Reading an antibody interface on a nucleotidyltransferase domain protein

Our starting design is an antibody Fv, a pair of heavy and light variable domains, set against a nucleotidyltransferase domain-containing protein from Cyanophyceae. Every structure here is modelled, and every verdict on binding is a prediction from those models, not a measurement.

The target: MTNSIPYLDYWRKRQQRQQEYHQKLAKAAREKVQEIAELLIAEYPIQKIILFGSLVKGNFHAESDLDLAVAGIPESLYFEALAKVNHISDRPVDLKPLESLDEHFLKKVIATGECIYASDDSDTITGDYHRHQQ

The starting design: VH: EVQLVQSGAEVKKPGSSVKVSCKASGGTFSRYVISWVRQAPGQGLEWMGVITLIFGRIDYAQKFQGRVTITADESTSTAYMELSSLRSEDTAVYYCARIGNWIPLLGIHYWGQGTLVTVSS VL: NFMLTQPHSVSESPGKTVTISCTRSSGSSLRSFFQWYQQRPGSAPTTVIYRDTNRPSGVPDRFSGSIDSSSNSASLTISGLKTEDEADYYCQSFDRSVGAYVFGGGTKLTVL

Modelled complex:
Amino acid sequence: MTNSIPYLDYWRKRQQRQQEYHQKLAKAAREKVQEIAELLIAEYPIQKIILFGSLVKGNFHAESDLDLAVAGIPESLYFEALAKVNHISDRPVDLKPLESLDEHFLKKVIATGECIYASDDSDTITGDYHRHQQ
Amino acid sequence: EVQLVQSGAEVKKPGSSVKVSCKASGGTFSRYVISWVRQAPGQGLEWMGVITLIFGRIDYAQKFQGRVTITADESTSTAYMELSSLRSEDTAVYYCARIGNWIPLLGIHYWGQGTLVTVSS
Amino acid sequence: NFMLTQPHSVSESPGKTVTISCTRSSGSSLRSFFQWYQQRPGSAPTTVIYRDTNRPSGVPDRFSGSIDSSSNSASLTISGLKTEDEADYYCQSFDRSVGAYVFGGGTKLTVL
Repeated sequence: MTNSIPYLDYWRKRQQRQQEYHQKLAKAAREKVQEIAELLIAEYPIQKIILFGSLVKGNFHAESDLDLAVAGIPESLYFEALAKVNHISDRPVDLKPLESLDEHFLKKVIATGECIYASDDSDTITGDYHRHQQ
Repeated sequence: EVQLVQSGAEVKKPGSSVKVSCKASGGTFSRYVISWVRQAPGQGLEWMGVITLIFGRIDYAQKFQGRVTITADESTSTAYMELSSLRSEDTAVYYCARIGNWIPLLGIHYWGQGTLVTVSS
Repeated sequence: NFMLTQPHSVSESPGKTVTISCTRSSGSSLRSFFQWYQQRPGSAPTTVIYRDTNRPSGVPDRFSGSIDSSSNSASLTISGLKTEDEADYYCQSFDRSVGAYVFGGGTKLTVL
């Protein structure tokens, strides 16, 4: 269509550029999440990692944190793990032990989060383990 | 179930190129991590490179940097490995392999059947 | 980069136990896991151990993996050896510093 309204085309193109920028931020953040997950799995007896928050919700922006809930970090090593993951991240990492979440928050994390690793489920090693739909 | 089906055997002349295909089924292809491994006759396994589809990232083993090109076509769920400037030492079985849970630490969980590439004059 | 060293061959009688070693060269401080693959003649490899000690579904419990952090090594132990266990065995680890898979040279297991 060569005779579209110029004003509407301007706003459409501007919105597309902003969406592309946010998608690039989210992609880079997911690469960082992979680096964090690799560190945790290598150094601790991780049972599960759930990604939640704005990165999963699709409203990730420049000031967003990385929100992870993890099972299997021994309580005595939790603050060491938190320090290590924040050391390799260019943005704050909120690392929550699944074992100590209250029931309401745990239900929210399970319902809205993306399970990116589970040690006891061979299907989750494929990376397309669904978000608690099994 | 995840399956990886590779293209058939090829006979090539030195100096030419070969492109091996690897069609994946089962699961969501855009989330796959596909590695390529070769094995010369009577020899061990040799890693060539990997494509991490969710990030659009490709990493090559140093030995093959500049000669290997790994690509993928999401519309056909097919990964490709192309090796150029072939030599007789490139005679091998070439495997595609799927890495578990997009985390390389967990290793290879699914192997293609292999593609024999013979380089002879 | 590190290297993984395996014995070239091992042999043992049916019903006995064999251990295949895999030693990582020094120089890497980044922790990683060891995997083990079995390859019968004319076949693609299959995974028998991942994440140091885990068996995939369908792998008999007579296959076990272990690690020794002090010597930077891993071992595959096969008990109650059967003639069908005759194969090539490869260890593998991931070099986190360069993002590369490293395979051992392979060990030929002969069951006499």

Numbering runs sequentially along each chain and follows no antibody scheme. The Fv straddles a target helix, from K27 to E43, and a target strand, from E114 to A118. Heavy F55 lies on the early turns of the helix, while light F33 rests on target I41 and A42 near its far end. The heavy CDR3 loop touches both helix and strand, and heavy R31 forms a salt bridge with target E114. This design is our first incumbent, the best so far, from which each mutant is made and against which it is judged.

Does light F33H make this binder stickier in the model? No, it is predicted to be far less sticky. Phenylalanine covers the nonpolar target I41 and A42, whereas the histidine mutant has no reliable pose. A smaller, more polar ring probably suits that patch poorly.

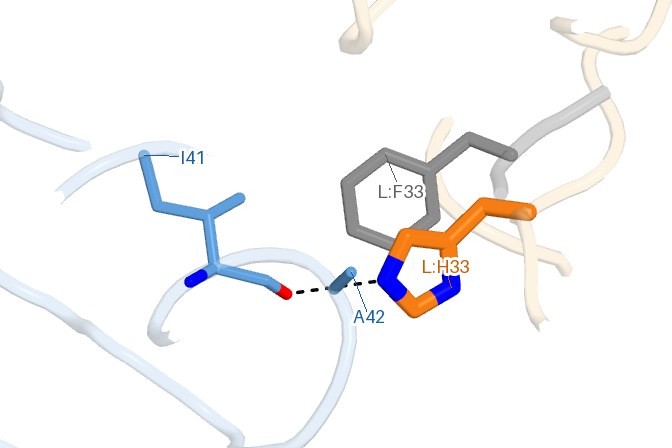
Light F33H beside target I41 and A42, with the old side chain gray, the new one orange and target residues blue. Only one of the repeated predictions is pictured each time, with dashes for its possible hydrogen bonds; the text goes by what most predictions agree on, which may be fewer bonds.

Does heavy N101S sacrifice predicted binding strength? Yes, a great deal of it. Asparagine lies against target Y117 and T124 and hydrogen bonds to the T124 backbone. Serine may be too short to do the same, though there is no trustworthy pose in which to check.

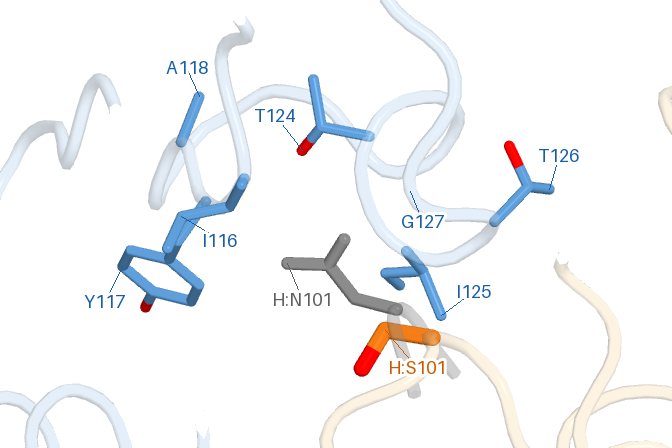
Heavy N101S among target residues including Y117 and T124.

With heavy R31N and heavy W102F, is modelled binding tightened or loosened? Loosened, by the look of it. The arginine pairs with target E114, and the tryptophan leans on target Q34 and I116. The mutant cannot be placed with confidence, and we cannot tell whether the lost charge, the smaller ring or both are responsible.

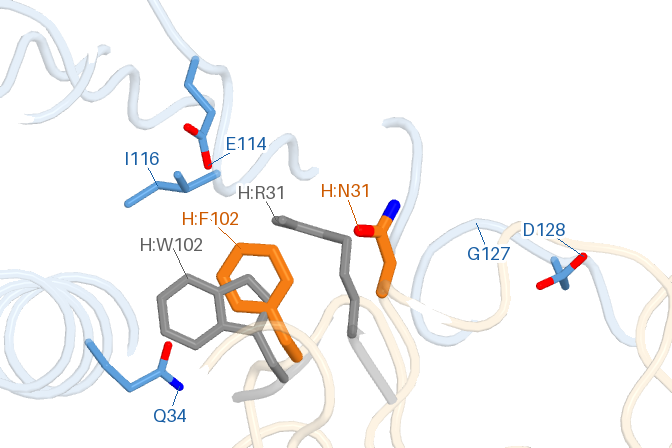
Heavy R31N and W102F with target Q34, E114, I116, G127 and D128.

Does light F94R strengthen or weaken the predicted complex? It strengthens it. The phenylalanine, in light CDR3, has no lasting contact with the target, but arginine lies against target E38 and forms a salt bridge with it. Heavy R57, P104 and L105 also gain contacts along the helix, while heavy F55 loses a backbone hydrogen bond. A long, positive side chain seems well matched to this acidic surface, and the mutant becomes the incumbent.

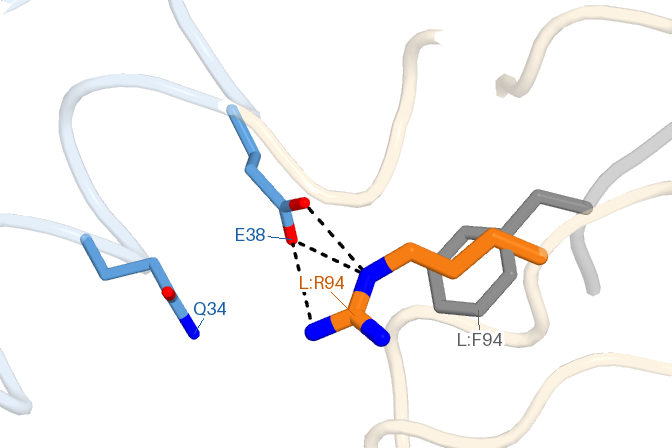
Light F94R with target Q34 and E38.

Would heavy L105V with light R96E be expected to hold the target more firmly? No, far less firmly. The leucine sits across target E38, I41 and A42, and the arginine only grazes the helix around target E38 and E43. No dependable pose emerges for the mutant. Shortening the nonpolar contact could hurt, as could placing an acid near other acids.

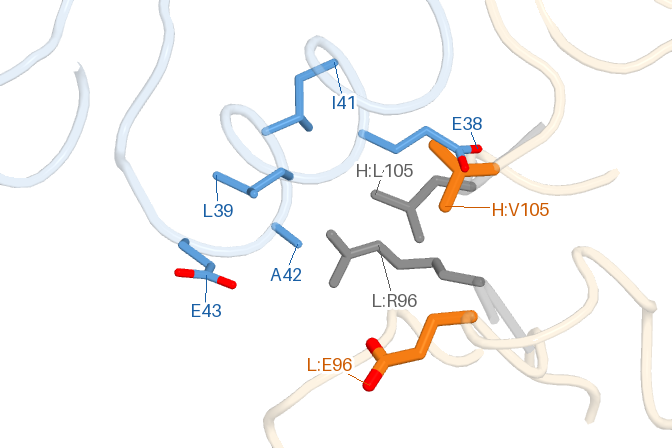
Heavy L105V and light R96E, laid onto the incumbent's pose, with target E38, L39, I41, A42 and E43.

Is the mutant with light R31M and light F33N a stronger or weaker predicted binder than the incumbent? Weaker. Both original CDR1 residues touch target A42, and the phenylalanine also covers target I41. Methionine keeps no steady contact, asparagine just brushes A42, and heavy I103 and L106 come away from target Y117. Uncovering the nonpolar patch is a plausible cause, though the two edits cannot be separated.

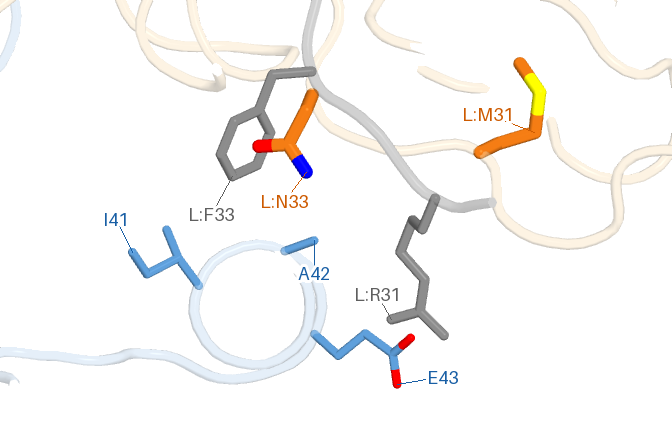
Light R31M and F33N with target I41, A42 and E43.

Does heavy I103P make the modelled binder stickier? No, much less sticky. Isoleucine spans helix and strand, touching target E38, I41 and Y117, and with proline the model finds no convincing placement. Proline reaches less far and restricts the backbone, and either property might upset this part of CDR3.

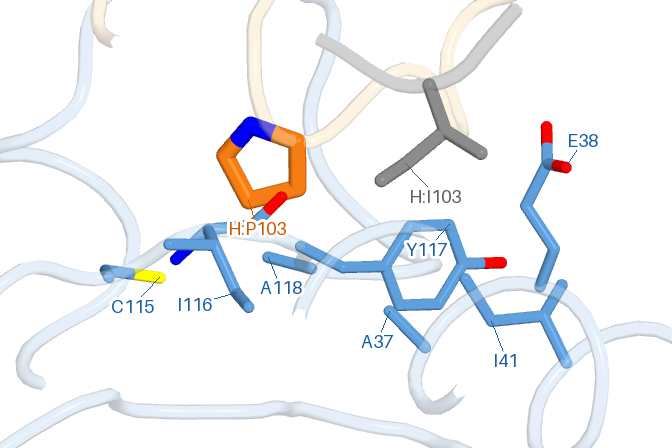
Heavy I103P, laid onto the incumbent's pose, with target residues including E38, I41 and Y117.

Do heavy I99S and light G99R sacrifice binding strength in the model? No, predicted strength improves. Heavy position 99 has no steady target contact before or after, but light position 99 goes from none to a salt bridge with target E35. That charge pair is the visible explanation, although other contacts rearrange and the serine could act indirectly. Both edits pass into the incumbent.

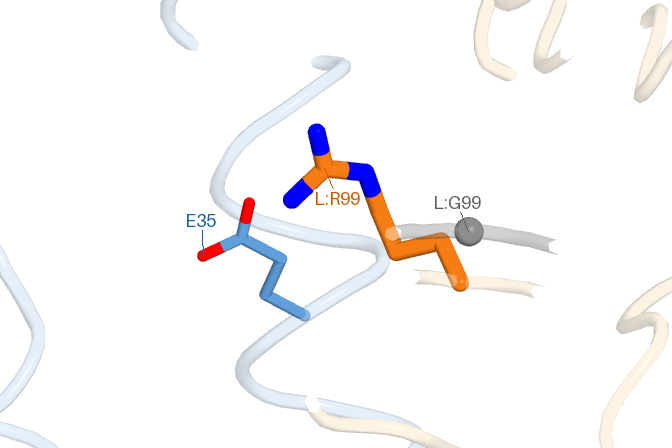
Light G99R with target E35.

With heavy W102D, is predicted binding tightened or loosened? Greatly loosened, it appears. The tryptophan now lies along target C115, I116 and Y117, and the aspartate mutant has no credible pose. A small, charged side chain probably pays to shed its water against this largely nonpolar stretch and gets little back.

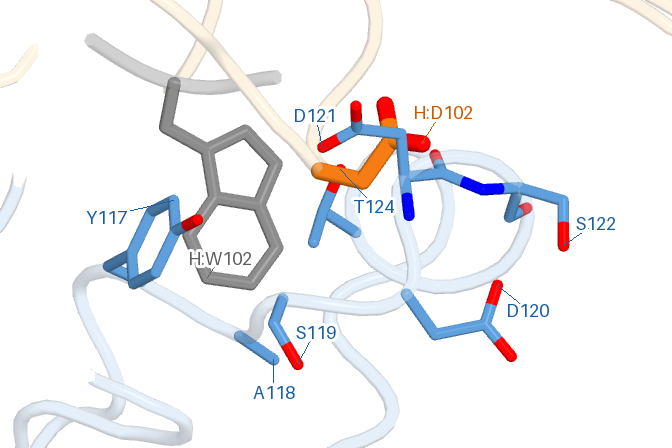
Heavy W102D, laid onto the incumbent's pose, with target Y117 through S122 and T124.

Do heavy P104H and heavy Y110I strengthen or weaken the computed complex? They weaken it severely. Proline rests on target Q34, and tyrosine on target I125. Afterwards the histidine makes a backbone hydrogen bond to target E38, and the isoleucine has no steady partner. The pose shifts, costing heavy R31, T52 and I54 contacts while others form. Perhaps proline holds the loop in shape, but losing the tyrosine may matter too.

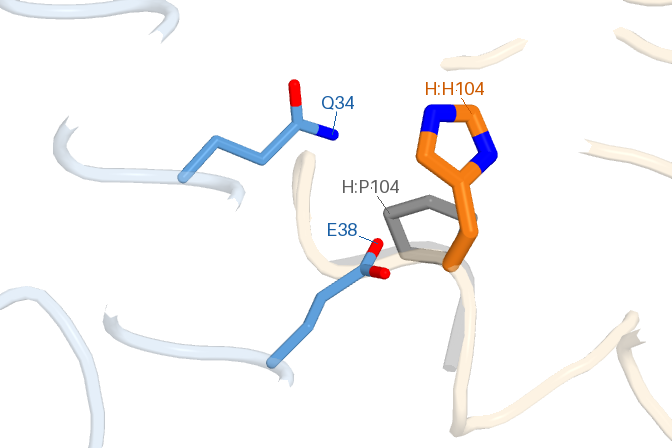
Heavy P104H with target Q34 and E38.

Would heavy R98W give a firmer predicted hold? No, about as firm as before. Neither side chain, at the base of CDR3, keeps contact with the target, which may be why so drastic a swap matters so little. Elsewhere heavy I103 trades target Y117 for I41, and light Y50 picks up target D123. The incumbent stays, with its arginine.

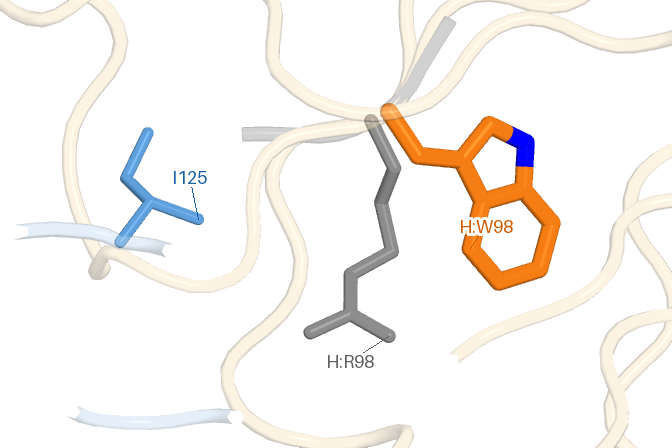
Heavy R98W with target I125.

Is the mutant with heavy R57F and heavy L105V expected to bind more strongly or more weakly than the incumbent? Far more weakly. The CDR2 arginine forms a salt bridge with target E35 and hydrogen bonds to the backbone of target E31. Phenylalanine lies on target K27, R30 and E31 but can make neither bond. Valine keeps target E38 and I41 yet loses A42, and the pose moves. Heavy L105V has now appeared in two poor mutants, which casts suspicion on it without isolating it.

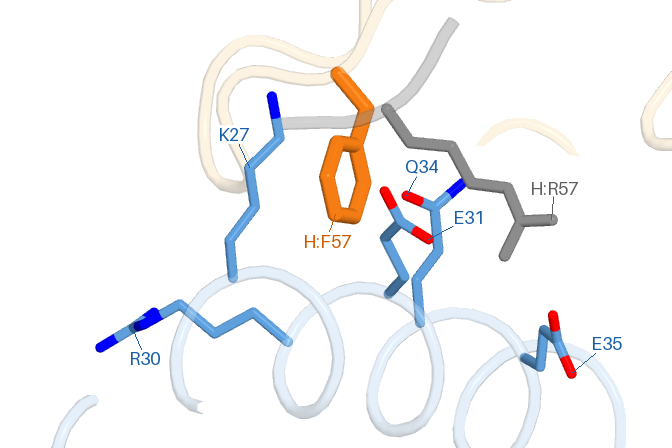
Heavy R57F with target K27, R30, E31, Q34 and E35.

Do light F33I and light R96Y make the binder stickier in the model? No, far less sticky. Isoleucine retains target A42 but loses I41. The arginine, which by now touches target L39 and A42 and pairs with E43, gives way to a tyrosine that touches target E38 instead, and the binder shifts. Both the thinner nonpolar cover and the missing salt bridge could contribute.

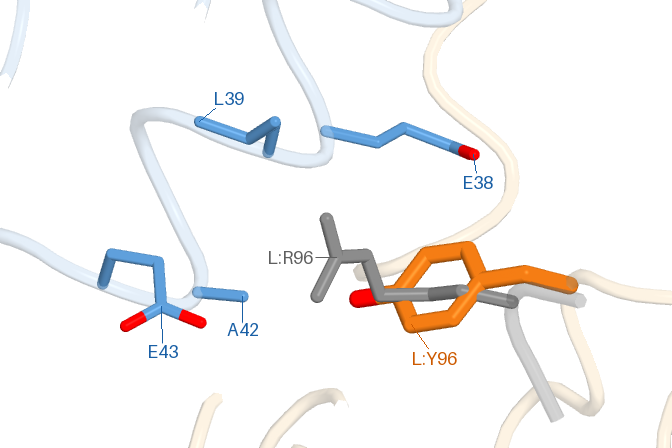
Light R96Y with target E38, L39, A42 and E43.

Do heavy G100K and heavy W102P sacrifice computed binding strength? No, it improves. Glycine scarcely meets target T124 and I125, whereas lysine settles against target S122. Proline keeps only target I116 from the tryptophan's strand contacts, but heavy N101 gains target Y117, heavy I54 gains target E114, and heavy R57 forms a salt bridge with target E31. Unlike aspartate, proline is nonpolar, and it may set the loop in a useful shape. The credit belongs to the pair, and both join the incumbent.

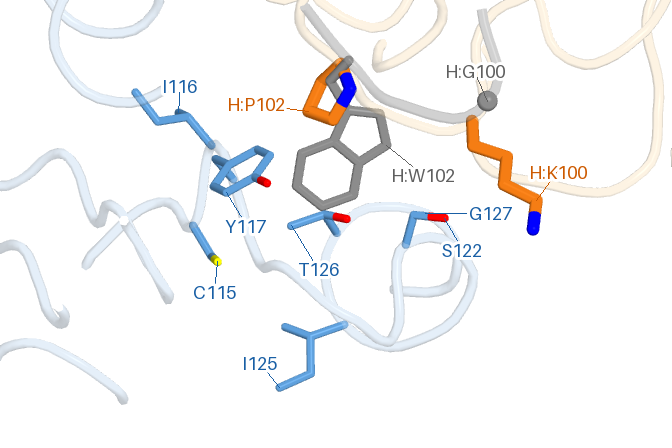
Heavy G100K and W102P with target residues including C115, I116, Y117 and S122.

With light F33W, is modelled binding tightened or loosened? Much loosened, it seems. Tryptophan keeps target I41 but loses A42, and heavy P104, light R31 and light R96 each lose a helix contact. Since histidine also fares badly on its own, as do asparagine and isoleucine in pairs, this spot probably selects for phenylalanine's shape as well as its nonpolar surface.

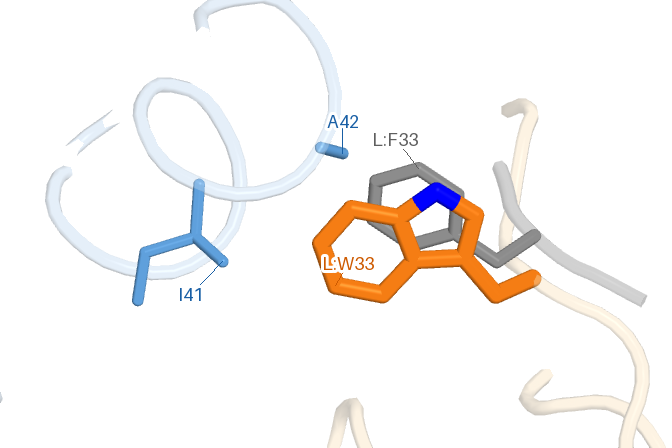
Light F33W with target I41 and A42.

The best of the series therefore carries heavy I99S, G100K and W102P with light F94R and G99R. It is predicted to bind far better than the start, through a confidently modelled interface.

Its sequence: VH: EVQLVQSGAEVKKPGSSVKVSCKASGGTFSRYVISWVRQAPGQGLEWMGVITLIFGRIDYAQKFQGRVTITADESTSTAYMELSSLRSEDTAVYYCARSKNPIPLLGIHYWGQGTLVTVSS VL: NFMLTQPHSVSESPGKTVTISCTRSSGSSLRSFFQWYQQRPGSAPTTVIYRDTNRPSGVPDRFSGSIDSSSNSASLTISGLKTEDEADYYCQSRDRSVRAYVFGGGTKLTVL

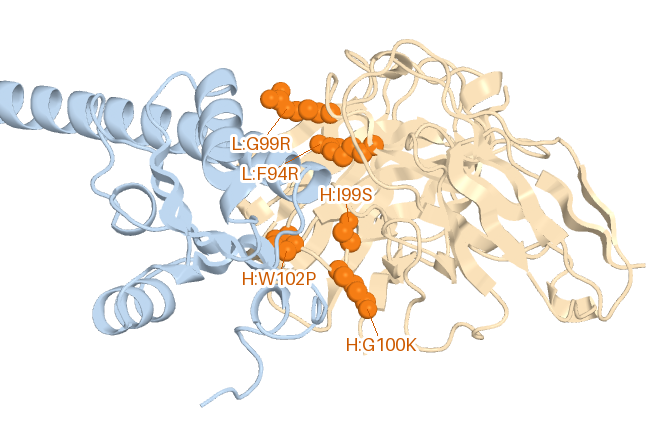
The whole final complex, with the target pale blue, the binder pale orange and side chains that differ from the start as orange spheres.

So what does this target want from a binder? The predictions favor long, positive side chains along its acidic helix: heavy R57 at target E31, light R99 at E35, light R94 at E38 and light R96 at E43. Of these, only light R94 is tested alone. They also favor a close nonpolar fit over target I41 and A42, supplied by light F33 and heavy L105, while heavy I54 and F55, never edited here, link the helix to the strand.

In heavy CDR3, they favor asparagine at 101 beside target Y117, isoleucine at 103 against the helix, and lysine at 100 together with proline at 102, beside target S122 and I116. Proline at heavy 104 also looks worth keeping. They count against resizing light F33 or making it polar, shortening heavy N101, and putting an acid at heavy 102 or a proline at heavy 103. With less certainty, because the edits come in pairs, they also count against trimming heavy L105 or giving up the arginines that face the helix.